# Engineering a nanobody against a Streptomonospora alba monooxygenase

A tryptophan, set in a loop, marks one side of this binding site on a monooxygenase from Streptomonospora alba. Nearby lie strands bearing an arginine and several glutamates, and a loop that runs into a helix. The binder is a 122-residue nanobody. All structures and binding outcomes here are predictions, with no measured affinities behind them.

The target sequence, possibly one domain of the enzyme: MSGMGDDEEEYHGPATLVAGGAEAEVEVHVSGHFDPLEGGYRWVGRVSADPVADAAYTSGDTAIVLRTPEGHEGRGKLAETNVWGGYRIVGSGTPPFAVPQVTPDED

The starting nanobody: QVQLVESGGGSVQAGGSLRLSCAASGSGFIIDVMGWYRQAPGKQRELVAAIGRNGSTVYADFVKGRFTISRDNAKNTVYLQMNSLKPEDTAVYYCKAVVSTPYDPFDLFDYWGQGTQVTVSS

The predicted pose of the binder on its target:
Amino acid sequence: MSGMGDDEEEYHGPATLVAGGAEAEVEVHVSGHFDPLEGGYRWVGRVSADPVADAAYTSGDTAIVLRTPEGHEGRGKLAETNVWGGYRIVGSGTPPFAVPQVTPDED
Amino acid sequence: QVQLVESGGGSVQAGGSLRLSCAASGSGFIIDVMGWYRQAPGKQRELVAAIGRNGSTVYADFVKGRFTISRDNAKNTVYLQMNSLKPEDTAVYYCKAVVSTPYDPFDLFDYWGQGTQVTVSS
């Protein structure tokens, strides 16, 4: 039941964050869009505060996997712009949520 | 607003034990992370241990199984059981809480305790 201009997809809810060799159950808000300049899907989001993310970020091991309950996985990284321990995440390619199959991929 | 009240610090001989407590009080917030940092003279503040709302834990490498963090969510209280204390553990220990609002889990605030001195004599 999407409104007009819905080229972006999003997910808000629980997820498993894999970071620094550990897992944590977190709350996320992620969204994405196809980037026609780069020719690929890009997604960004936020992760609720959790010590697993903080430990991974401060050790420099920022690569993450985000898994949502429907079984979608996205690979990305922790990006920090807020010193309060809240982390942003950024990724490209397969997002951790369903994307409609209306990709501009023609032969 | 959240207030943190620490207790349990003091002086102990090497090899001894201490149990730190930090109780969080206040309303209108969800306490997502609680934990302990320490700062020795001439050093930067460093993480000791932290525990998330869902039970996830992290420990600094120097802990090496000597300390255990635990959390009583009904009392909004975090504990640090410190065993096999060494003179190198001498520091001010600070409780930290990271909280969110009930309506936005990404609207985060930090609160720090006043710190409690731990002194380990040889």
């Amino acid at each position: 039941m999407s409104g007009m201009g819905d080229d972006e997809e999003e997910y808000h809810g629980p997820a498993t964050l894999v970071a620094g060799g550990a897992e944590a159950e977190v709350e996320v808000h992620v969204s994405g869009h196809f980037d026609p300049l780069e020719g690929g899907y890009r997604w960004v989001g936020r992760v609720s505060a959790d010590p697993v993310a903080d430990a991974a970020y401060t050790s420099g091991d920022t690569a993450i996997v985000l898994r949502t309950p429907e079984g979608h996985e996205g690979r990305g990284k922790l990006a920090e712009t807020n010193v309060w321990g809240g982390y942003r995440i950024v990724g490209s390619g397969t997002p951790p949520f369903a994307v409609p199959q209306v990709t501009p991929d023609e032969d | 607003q959240v207030q943190l009240v620490e207790s349990g610090g003091g002086s102990v001989q090497a090899g001894g034990s201490l149990r730190l407590s930090c109780a969080a009080s206040g309303s209108g917030f969800i306490i997502d992370v609680m934990g302990w940092y320490r700062q020795a003279p001439g050093k930067q503040r460093e993480l000791v241990a932290a525990i998330g709302r869902n039970g996830s834990t992290v420990y600094a490498d120097f802990v090496k199984g000597r300390f255990t963090i635990s959390r009583d969510n009904a009392k909004n209280t975090v504990y640090l059981q410190m065993n096999s204390l060494k003179p190198e553990d001498t520091a001010v220990y600070y409780c930290k809480a990271v909280v969110s609002t009930p309506y936005d889990p990404f609207d985060l605030f930090d609160y720090w305790g006043q710190g409690t001195q731990v002194t380990v004599s040889s």

Residues are numbered sequentially along each chain, not by an antibody scheme. At the start, Val33 in the binder's CDR1 lies against target Ala49, Asp50 and Pro51. CDR2 meets target Glu25 and the stretch from Asp50 to Ala55, while CDR3 reaches the strands and Trp84. Each round mutates the template, the best nanobody so far, and is compared with it.

## Round 1: F106D/D110I

F106D/D110I is computed to be strongly unfavorable. In the template's CDR3, Phe106 rests on target Glu27, Val28, His29, Arg46, Val47 and Ser48, and Asp110 touches target Trp84. The variant has no reliable pose. Replacing a broad ring with a small carboxylate is a plausible cause, but the mutations are not separated.

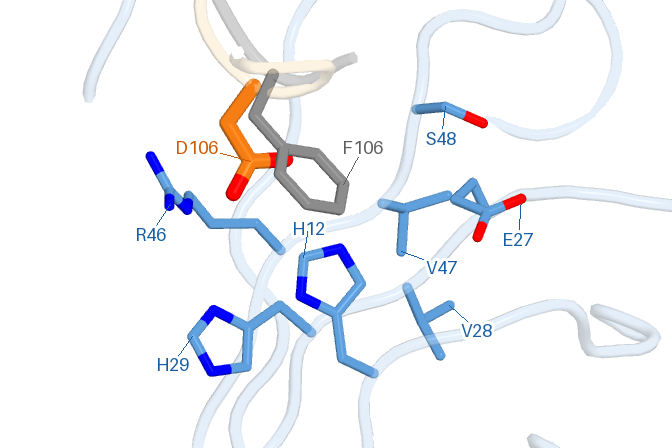
F106D, overlaid on the earlier design's pose near target Glu27, His29 and Arg46, with the old side chain gray, the new one orange and target residues blue. Each close-up shows one of several predicted models, with close polar atoms joined by dashes; the text follows the consensus of the predictions, so the two can differ.

## Round 2: N54H/V98I

With N54H/V98I, the modelled interface improves. In CDR2, Asn54 hydrogen-bonds to the backbone of target Glu25, whereas His54 packs against that residue. In CDR3, Val98 contacts target Ala49, which Ile98 only grazes. The imidazole may offer a better surface to the glutamate, though either mutation could be responsible. Both enter the template.

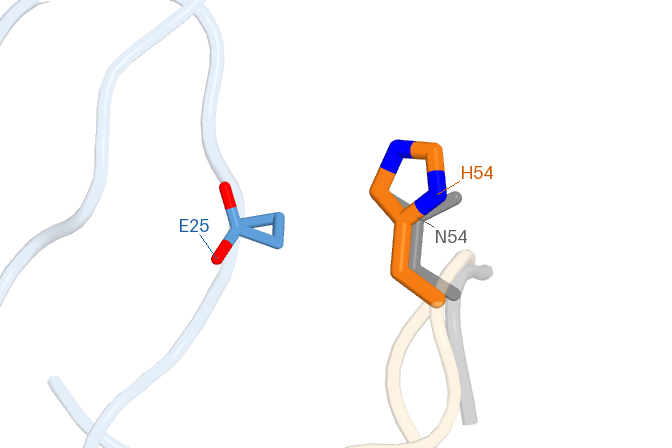
N54H beside target Glu25.

## Round 3: S56G/L108V

S56G/L108V ranks far lower. The template's Ser56, in CDR2, touches target Ala24 and hydrogen-bonds to target Asp50, while its Leu108, in CDR3, lies against target Ala49 and Gly85. The variant cannot be placed with confidence. Glycine removes a hydroxyl and valine shortens a hydrophobic side chain, and this round cannot apportion the loss.

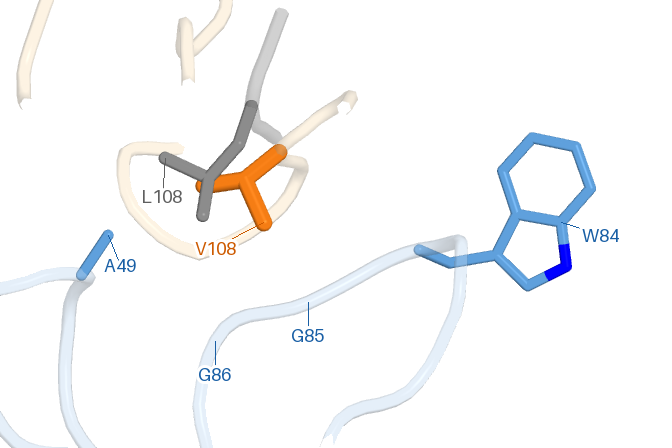
L108V near target Ala49, Trp84, Gly85 and Gly86.

## Round 4: S56T/I98V

S56T/I98V is expected to reduce affinity sharply. Binder Thr56 moves against target Val52, giving up serine's contact with target Ala24 and its hydrogen bond to Asp50. Binder residue 98 merely brushes target Ala49 in either form. The visible change is therefore at position 56, although the reversion at 98 may contribute.

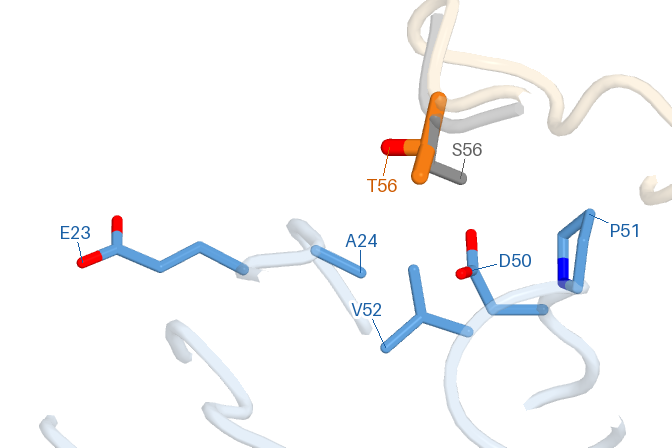
S56T among target Ala24, Asp50, Pro51 and Val52.

## Round 5: P105I/D110P

P105I/D110P is predicted to stabilize the complex. In CDR3, Ile105 keeps proline's contact with target Glu27. Pro110 settles against target Trp84, where the template's aspartate has no persistent partner. The backbone of binder Phe106 gains a hydrogen bond to target Arg46, though Phe106 loses target Glu27 and binder Leu108 loses target Gly85. Proline rings often stack well on tryptophan, which may explain part of the gain. The pair is carried forward.

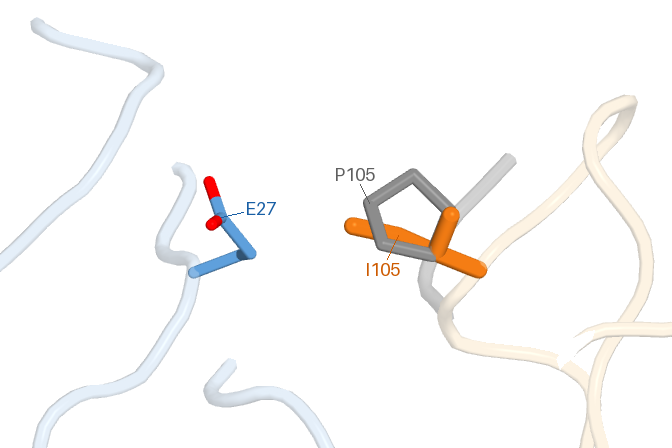
P105I beside target Glu27.

## Round 6: R53L/F106D

The modelled interface deteriorates greatly with R53L/F106D. In CDR2, Arg53 skims target Glu27, and Leu53 finds no stable contact. Binder Asp106 forms a salt bridge with target Arg46 and a backbone hydrogen bond to Asn82, but leaves Val28, His29, Val47 and Ser48. Binder Ile105 takes over part of that surface. An ion pair seems a poor exchange for the ring, although the loss of Arg53 may also matter on this acidic target.

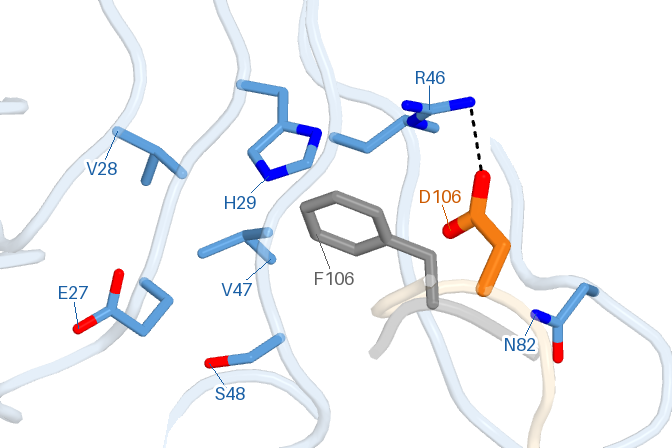
F106D with target His29, Arg46, Val47 and Asn82.

## Round 7: L108F/F109V

L108F/F109V ranks lower. Binder Phe108 extends leucine's contact with target Ala49 to Ser48 and Gly86. Next door, Val109 grazes target Trp84, where Phe109 has no consistent contact, and binder Phe106 regains target Glu27. These added contacts do not explain the decline.

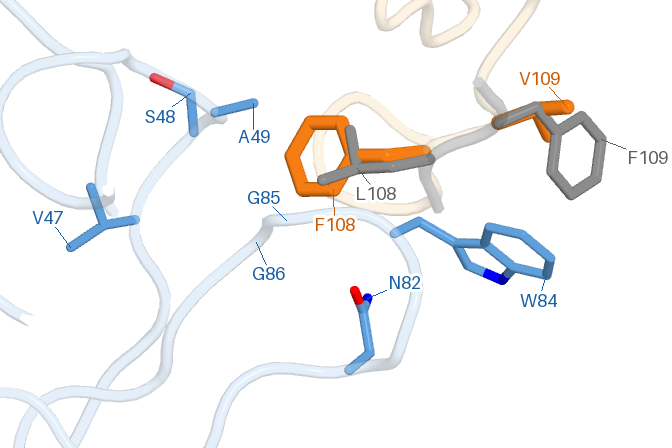
L108F/F109V near target Ser48, Ala49, Trp84 and Gly86.

## Round 8: L108V

L108V alone is expected to enhance affinity. Where binder Leu108 presses on target Ala49, valine lightly touches Ala49, Asn82, Trp84, Gly85 and Gly86. Binder Phe106 also recovers target Glu27. The shorter side chain may let CDR3 seat more comfortably. This points to S56G as the liability in round 3, although that template was different. Val108 joins the template.

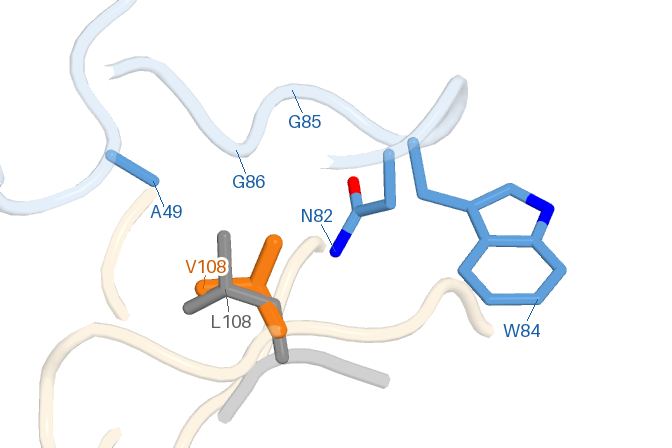
L108V among target Ala49, Asn82, Trp84, Gly85 and Gly86.

## Round 9: I105H/F106T

I105H/F106T is predicted to destabilize the complex severely. Binder His105 still contacts target Glu27. Binder Thr106 keeps target Val28, Arg46 and Val47 and hydrogen-bonds to the arginine, but loses Glu27, His29 and Ser48. Elsewhere, binder Ile98 firms up against target Ala49, while binder Asp32, Ser56 and Val58 each give up packing. Again, a small polar residue probably cannot replace the ring, though His105 may share the cost.

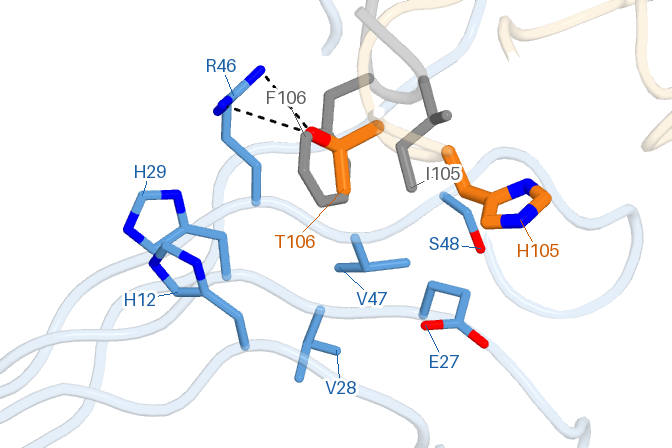
I105H/F106T over target Glu27, Val28, His29, Arg46 and Val47.

## Round 10: V108F/F109L

V108F/F109L ranks much lower. Binder Phe108 replaces valine's light contacts with firmer ones to target Ser48, Ala49 and Gly86, and Leu109 skims target Trp84 just as Phe109 does. Asp32, in the binder's CDR1, loses target Ala49. The bulk at 108 may be nudging the neighboring loop away.

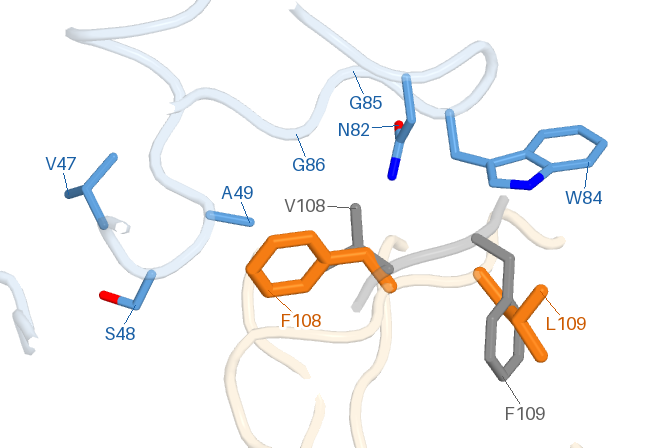
V108F/F109L near target Ser48, Ala49, Trp84 and Gly86.

## Round 11: G52R/T57V

G52R/T57V is computed to be unfavorable. In CDR2, Gly52 lies just within reach of target Asp50 and Pro51. Arginine makes a salt bridge to the former and packs on the latter, while Val57 loses threonine's faint contact with target Val52. The pose shifts: binder Tyr37 gains hydrogen bonds to target Asp54 and Ala55, but binder Val33, His54 and Ser56 part from target Ala49, Glu25 and Ala24, respectively. There may be no room for arginine in the original pose.

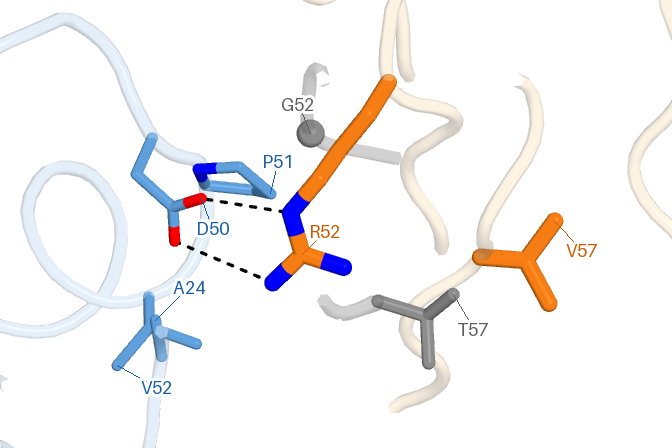
G52R/T57V near target Ala24, Asp50, Pro51 and Val52.

## Round 12: G52K

G52K is expected to reduce affinity greatly. Binder Lys52 forms a salt bridge with target Asp50, contacts Pro51 and hydrogen-bonds to the Glu25 backbone. The nanobody shifts again, and its Tyr37 reaches target Asp54, Ala55 and Thr58. Binder His54 loses target Glu25, and binder Ser56 loses both target Ala24 and its bond to Asp50. This single mutation suggests that charge complementarity cannot make up for the displacement.

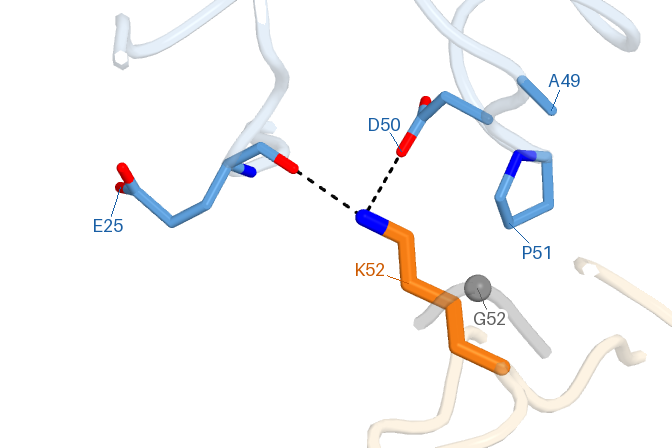
G52K with target Glu25, Asp50 and Pro51.

## Round 13: V108Y

Under V108Y, the modelled interface deteriorates sharply. In place of valine's light touch, binder Tyr108 lies against target Ser48, Ala49, Trp84 and Gly86 and hydrogen-bonds to the Ala49 backbone. As in round 10, binder Asp32 loses target Ala49. With no second mutation involved, the result supports the inference that an aromatic ring is too large here.

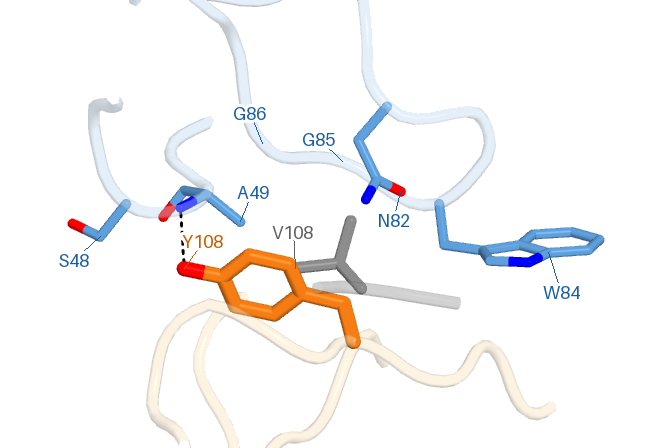
V108Y among target Ser48, Ala49, Trp84 and Gly86.

## Round 14: G52S/P110W

G52S/P110W is computed to be highly unfavorable. Binder Ser52 contacts target Pro51 more firmly than glycine does but no longer reaches Asp50. Binder Trp110 keeps proline's contact with target Trp84 and adds Val83, while binder Asp32 loses target Ala49. Crowding at 52 or a less constrained CDR3 could be responsible, and the contacts do not decide between them.

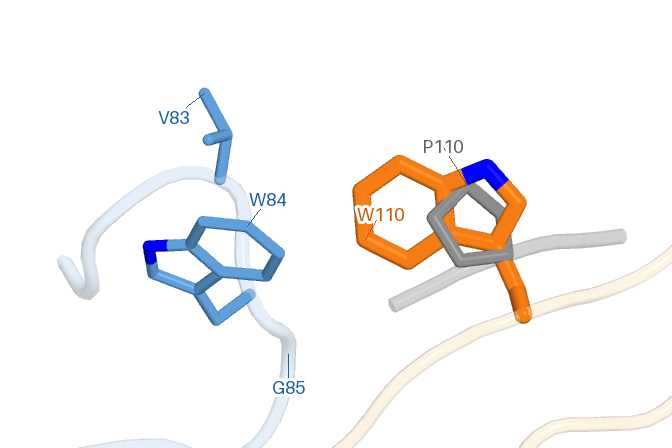
P110W beside target Val83 and Trp84.

## Round 15: S56D/V108I

S56D/V108I is predicted to destabilize the complex strongly. Binder Asp56 touches target Pro51 and puts a negative charge beside target Asp50, where serine supplies a hydrogen bond. Binder Ile108 packs against target Ala49, Gly86 and Tyr87, more firmly than valine, and binder Ala50 loses target Pro51. Repulsion between the carboxylates is a likely contributor, though it is not isolated.

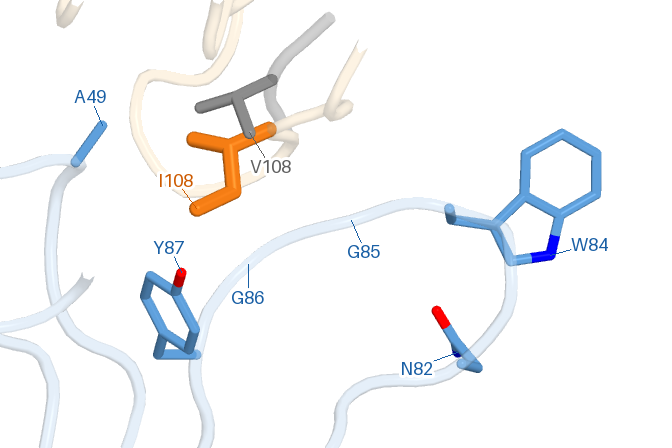
V108I near target Ala49, Gly86 and Tyr87.

## Round 16: F106Y

F106Y ranks lower. Binder Tyr106 keeps target Arg46 but otherwise abandons phenylalanine's site for Thr81, Asn82, Gly86, Tyr87 and Arg88, with a hydrogen bond to the Asn82 backbone. Binder Ile105 leaves target Glu27 for Val28, Arg46 and Val47. The original site apparently accommodates the added hydroxyl poorly.

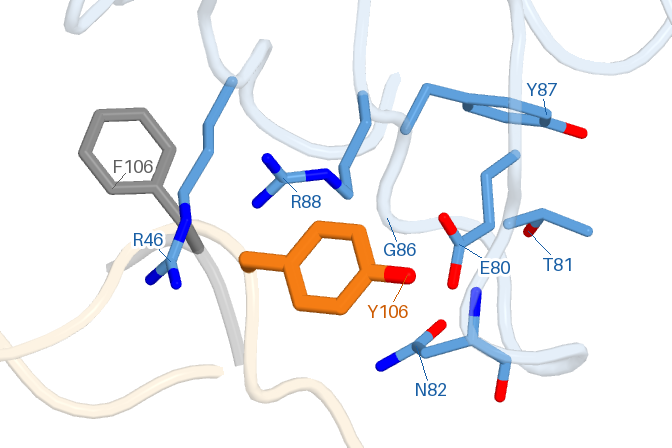
F106Y with target Arg46, Thr81, Asn82, Tyr87 and Arg88.

## Round 17: A50P/S56T

A50P/S56T is expected to reduce affinity. In CDR2, Pro50 contacts target Pro51 as alanine does. This time binder Thr56 retains target Ala24 and the hydrogen bond to Asp50. It also touches target Val52, as in round 4, and binder Val58 loses that contact. Threonine's methyl group may intrude even when the bond survives, or proline may strain the backbone.

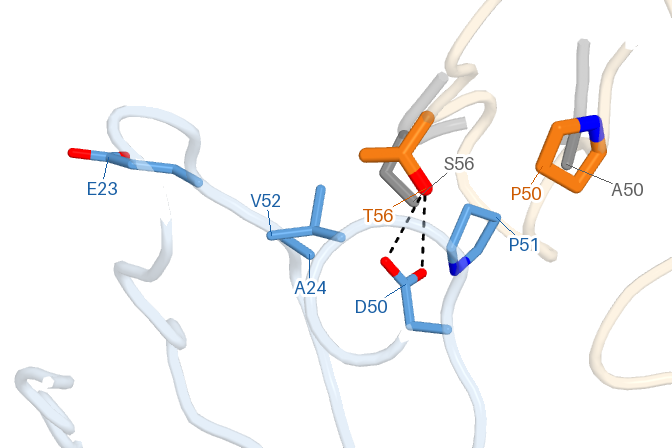
A50P/S56T near target Ala24, Asp50, Pro51 and Val52.

## The resulting nanobody

The best design is the template from round 8, carrying N54H/V98I/P105I/L108V/D110P. It ranks far higher than the starting nanobody, and its interface is predicted with confidence.

Its sequence: QVQLVESGGGSVQAGGSLRLSCAASGSGFIIDVMGWYRQAPGKQRELVAAIGRHGSTVYADFVKGRFTISRDNAKNTVYLQMNSLKPEDTAVYYCKAIVSTPYDIFDVFPYWGQGTQVTVSS

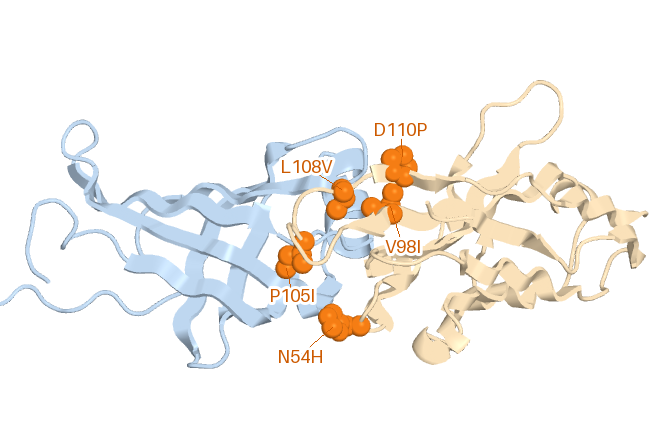
The final complex, with the target pale blue, the binder pale orange and side chains that differ from the start shown as orange spheres.

## What this target wants from a binder

In CDR3, the predictions favor phenylalanine at 106, spread over target Glu27 to His29 and Arg46 to Ser48. Beside it, binder Asp104 forms a salt bridge with target Arg46, and Ile105 rests on target Glu27. A compact valine suits binder position 108, and Pro110 meets target Trp84. Ile105 and Pro110 are supported only as a pair, as are His54 and Ile98.

In CDR1 and CDR2, the favored binder places Asp32 and Val33 against target Ala49, with Val33, Ala50 and Val58 covering target Pro51. It keeps glycine at 52, histidine at 54 against target Glu25, and serine at 56 to hydrogen-bond to target Asp50.

The predictions disfavor small polar residues or tyrosine at binder position 106, aromatic rings at 108 and long basic side chains at 52. Every variant that replaces Ser56 also ranks lower, though each carries a second mutation. On this surface, a new salt bridge or hydrogen bond is not expected to help when it displaces contacts that already fit.